Q: What surface of the target does this minibinder cover? The target is TRAF-interacting protein with FHA domain-containing protein A.

Target sequence: MTSFEEDETEETATCLHMTFYHPCQQDKMMFRCLNFCKREQVRADEMAKFGRDSNVCHYNLVDTRVSRIQFSLQFYRKLNSSEFCFEIKNMSKKTKLTVDQTELGYLNKVDLPWKCIICFGDYQILAEIQEGEAMDYFETHLHLAKVPILQERCLPSLQPVPEKGIFPSLSPSQGKSPIEIDENESC

Starting binder, 66 residues: GPPEFFEYNYILYLYYDGYLYFYDDGEAFVYLPNRNGRRLRPYRLRPSPSNPRYNRIRRLFLDYLQ

A: It covers a face of strands bearing target H17, E128, Q130 and H141, along with loops around target F4, E8, R39 and F167. None of these binders has been made or tested, and both structures and outcomes are computed.

Q: In the first trial, what does binder mutation I11->R do to complex formation?

A: Complex formation is predicted to be disfavoured. I11, in binder strand 2, rests against target H17. The arginine variant cannot be placed reliably, so its contacts offer no explanation. The starting design remains the current lead.

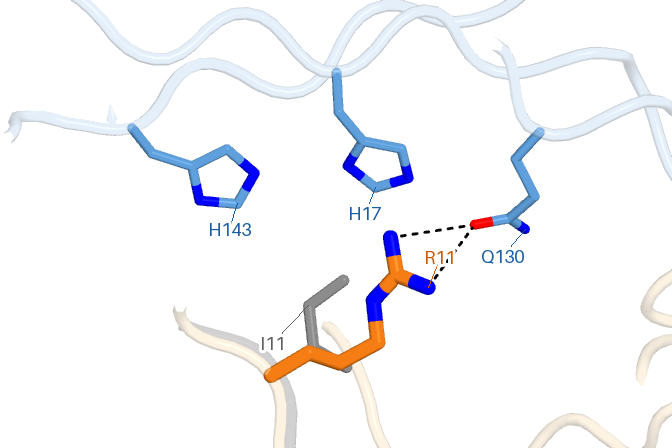
I11->R near target H17, Q130 and H143, with the old side chain gray, the new one orange and target residues blue. Dashes in these pictures mark polar contacts in a single prediction; the description keeps to bonds found in a majority of the models.

Q: Should I worry that E27->R might hurt binding?

A: No, it is predicted to enhance binding, and this variant becomes the current lead. In binder strand 4, E27 has no steady partner, whereas R27 forms a salt bridge with target E139 as the pose shifts. That attraction plausibly outweighs repulsion from nearby target R39.

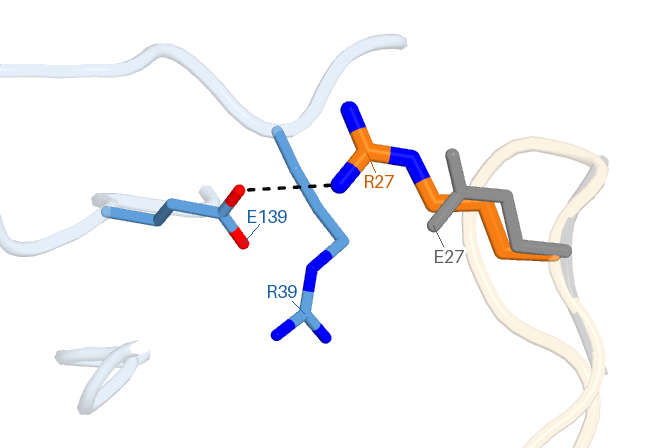
E27->R beside target R39 and E139.

Q: Is the variant with I11->R and F22->M worse at binding than the current lead?

A: No, it is predicted to be far better, and both mutations carry forward. In a shifted pose, binder R11 keeps isoleucine's packing against target H17, adds a hydrogen bond to it, lies against target Q130 and forms a salt bridge with target E128. In binder strand 3, F22 packs against target Q130, while M22 only grazes it.

Methionine may leave room for the arginine, which fares poorly alone. But binder R27 is also present now, so no single mutation earns the credit.

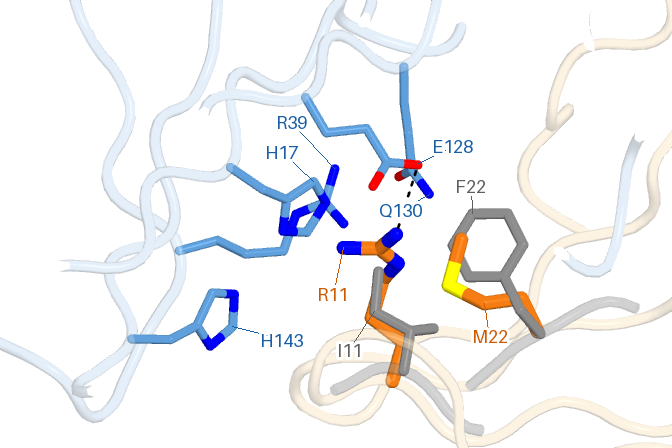
I11->R and F22->M among target H17, R39, E128 and Q130.

Q: What is the forecast for R38->Y with R53->Y?

A: Complex formation is predicted to be strongly disfavoured. Binder R53, in the helix, touches target F4 and E8 and pairs with the latter's charge. Tyrosine keeps only the E8 packing, and the pose shifts. Binder loop position 38 has no steady contact either way, so losing R53 is the likelier cause, though unproven.

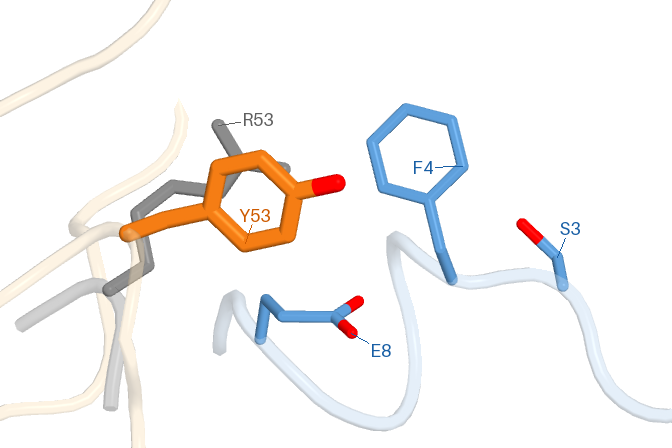
R53->Y near target S3, F4 and E8.

Q: Is there reason for concern about R11->K with R41->E?

A: Yes, binding is predicted to worsen greatly, and no dependable pose emerges. Lysine may not reproduce binder R11's network with target H17, Q130 and E128. In binder strand 5, R41 pairs with target E133 and lies against target E131, so glutamate would probably be repelled. Either mutation could be responsible.

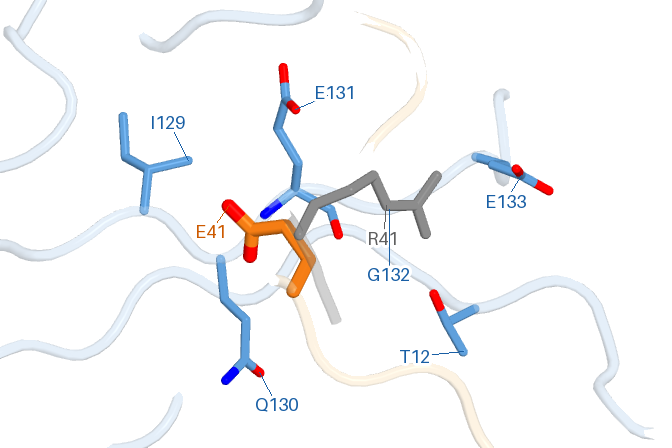
R41->E near target Q130, E131, G132 and E133.

Q: Does V30->P with R39->Y bind less well than the current lead?

A: Yes, it is predicted to be far worse, with no reliable placement. Binder V30, in strand 4, contacts target F4, and binder R39, in strand 5, forms salt bridges with target E83 and E131. Proline may disrupt the strand, and tyrosine lacks the charge, but their effects cannot be separated.

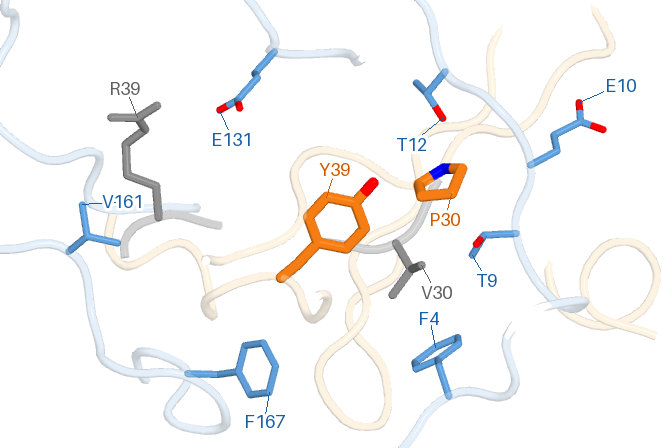
V30->P and R39->Y laid onto the earlier pose, with target F4, E131 and F167.

Q: How do Y21->Q and M22->Y together affect complex formation?

A: It is predicted to be much less favourable. In binder strand 3, Y21 brushes target F4, while Q21 has no steady partner. Binder Y22 replaces methionine's glancing contact with packing and a hydrogen bond to target Q130, but the pose shifts and binder R11 loses its own Q130 contact. The ring may crowd the arginine, although position 21 could matter too.

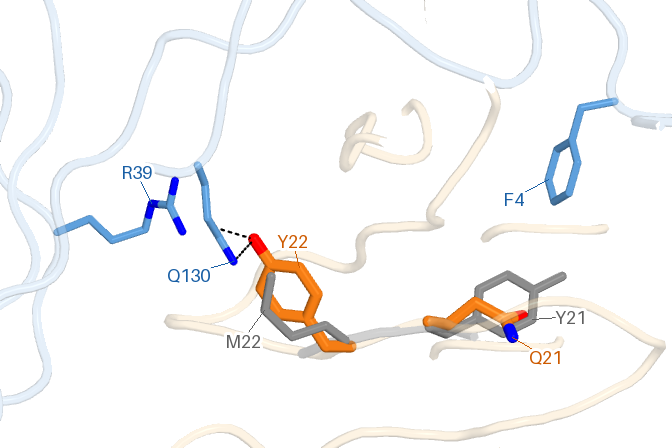
Y21->Q and M22->Y with target F4, R39 and Q130.

Q: Should I be uneasy about P33->G with R38->Q?

A: Yes, predicted binding falls sharply. Neither binder P33, in strand 4, nor loop residue R38 has a steady target contact, and of their replacements only glycine even brushes the target, at T2. The pose shifts and binder R11 leaves target Q130, but the contacts explain little. Added backbone flexibility is one possibility.

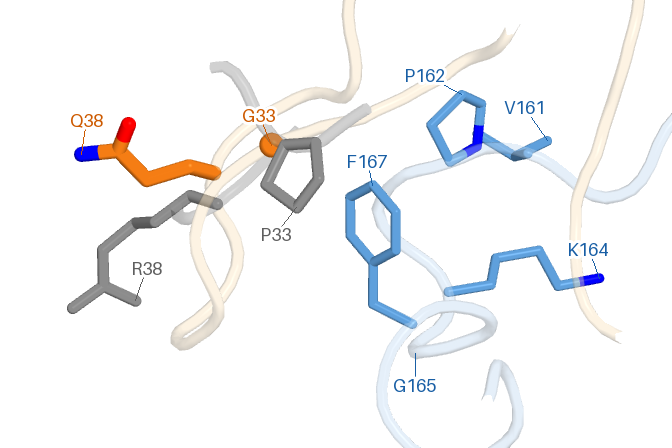
P33->G and R38->Q with target V161, K164 and F167.

Q: Is the P42->R variant a weaker binder than the current lead?

A: Yes, it is predicted to be far weaker. Binder P42, in strand 5, sits against target Q130, and the arginine variant has no trustworthy pose. Proline's compact shape or backbone constraint may suit this spot better than a long, charged chain.

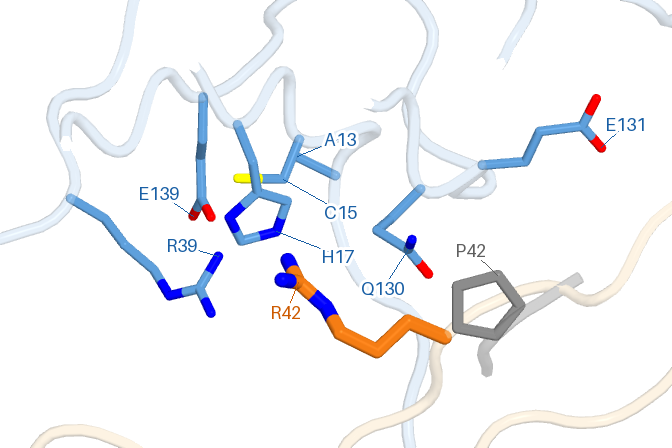
P42->R near target C15, H17, Q130 and E139.

Q: What should I expect from F6->Y with Y43->K?

A: Complex formation is predicted to be about unchanged, so the current lead stays. In binder strand 1, position 6 trades packing against target P178 for a light touch on target G175. In strand 5, binder K43 keeps tyrosine's contact with target T9 and adds a salt bridge to target E133. Gains and losses may cancel in the shifted pose.

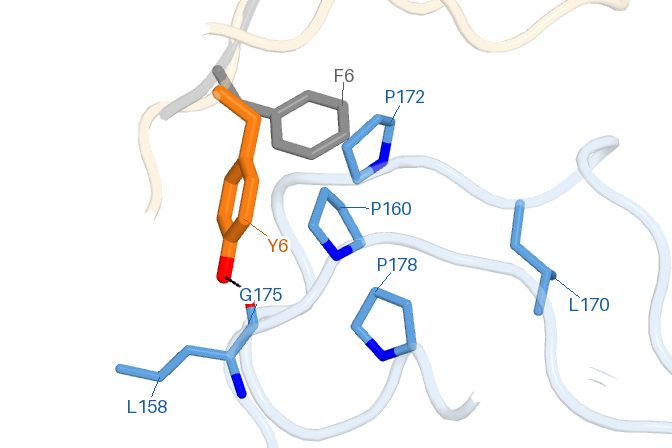
F6->Y near target L170, G175 and P178.

Q: Could N9->E spoil binding?

A: No, predicted binding stays about the same, and the mutation is not kept. Binder loop residue N9 hydrogen-bonds to target E128. Glutamate instead pairs with target K115 but sits near E128's like charge, and binder R11 loses its hydrogen bond to target H17. It looks like an even trade.

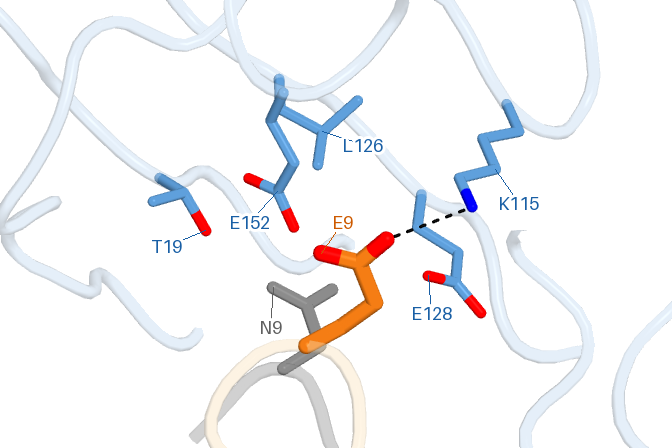
N9->E near target K115, L126 and E128.

Q: Is G18->V with Y19->M worse than the current lead?

A: Yes, predicted binding is far worse, and the pose is uncertain. Binder loop residue G18 only skims target F167, while binder Y19, in strand 3, lies against target T2 and F4. Losing that ring may cost packing, or branched valine may strain the loop.

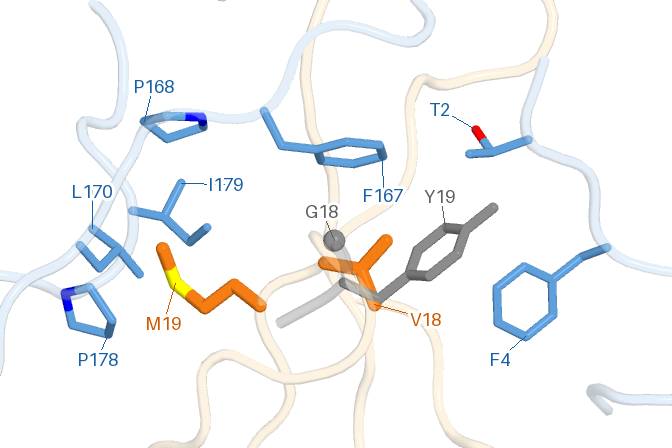
G18->V and Y19->M laid onto the earlier pose, with target T2, F4 and F167.

Q: What does D24->H do to complex formation?

A: It is predicted to disfavour it strongly. Binder D24, in strand 3, makes a salt bridge with target R39 and a hydrogen bond to target H141. The variant cannot be placed with confidence, plausibly because bulkier histidine lacks the negative charge.

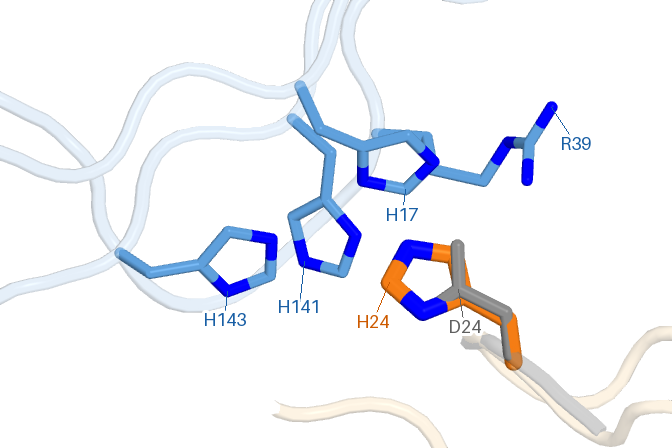
D24->H laid onto the earlier pose, with target H17, R39, H141 and H143.

Q: Need I worry about G18->D?

A: No, it is predicted to leave binding much as it is, and the current lead stays. The pose shifts, and glycine's faint contact with target F167 gives way to no steady contact. This binder loop apparently does not require glycine.

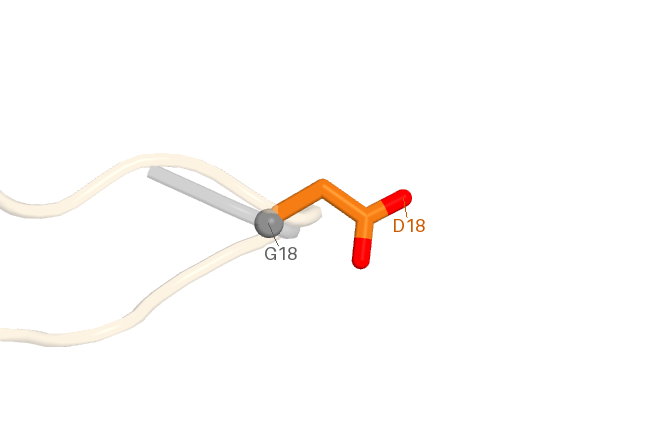
G18->D, with no target residue close enough to be drawn.

Q: Does R11->Y bind worse than the current lead?

A: Yes, it is predicted to bind far worse, with no reliable pose. Tyrosine cannot replace binder R11's salt bridge to target E128, and its rigid ring may fit poorly beside target H17 and Q130.

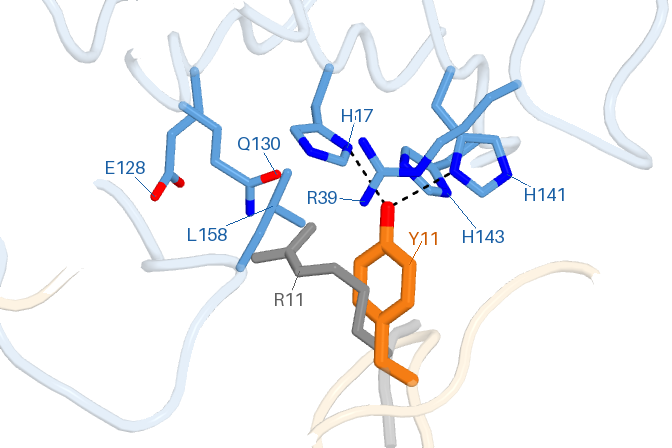
R11->Y among target H17, E128, Q130 and H143.

Q: Which design comes out best overall?

A: The one carrying E27->R, I11->R and F22->M. It is predicted to bind far better than the start, with a confidently modelled interface.

Final sequence: GPPEFFEYNYRLYLYYDGYLYMYDDGRAFVYLPNRNGRRLRPYRLRPSPSNPRYNRIRRLFLDYLQ

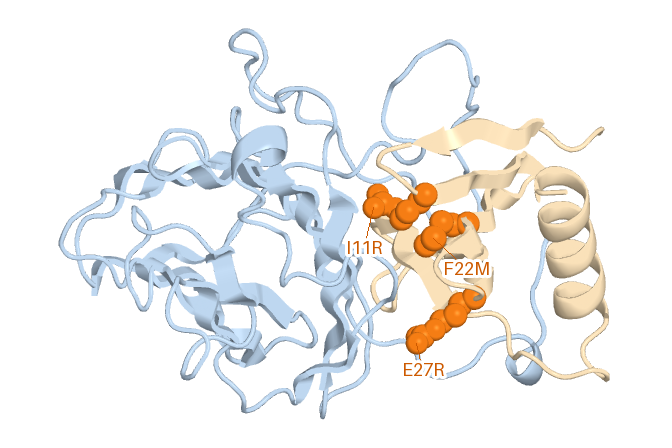
The whole final complex, target pale blue and binder pale orange, with the side chains from I11->R, F22->M and E27->R as orange spheres.

Q: So what does this target want from a binder?

A: The predictions favour matched charges on the binder: aspartate at 24 for target R39, arginine at 27 for target E139, and arginine at 11 for target H17 and E128. That last choice succeeds here only alongside binder M22 and R27. Compact proline is favoured at binder position 42, against target Q130.

Less certainly, since the evidence comes from paired mutations, they favour binder R39, R41 and R53 facing target glutamates, and aromatic Y19 and hydrophobic V30 against target F4. Binder positions 6, 9, 18 and 43 tolerate some change, though a new salt bridge does not guarantee a gain.

On the binder, the predictions argue against tyrosine at 11, histidine at 24 and arginine at 42. They also suggest caution with an aromatic ring at 22 alongside R11, proline at 30, and replacing P33 and R38 together, even though neither steadily touches the target.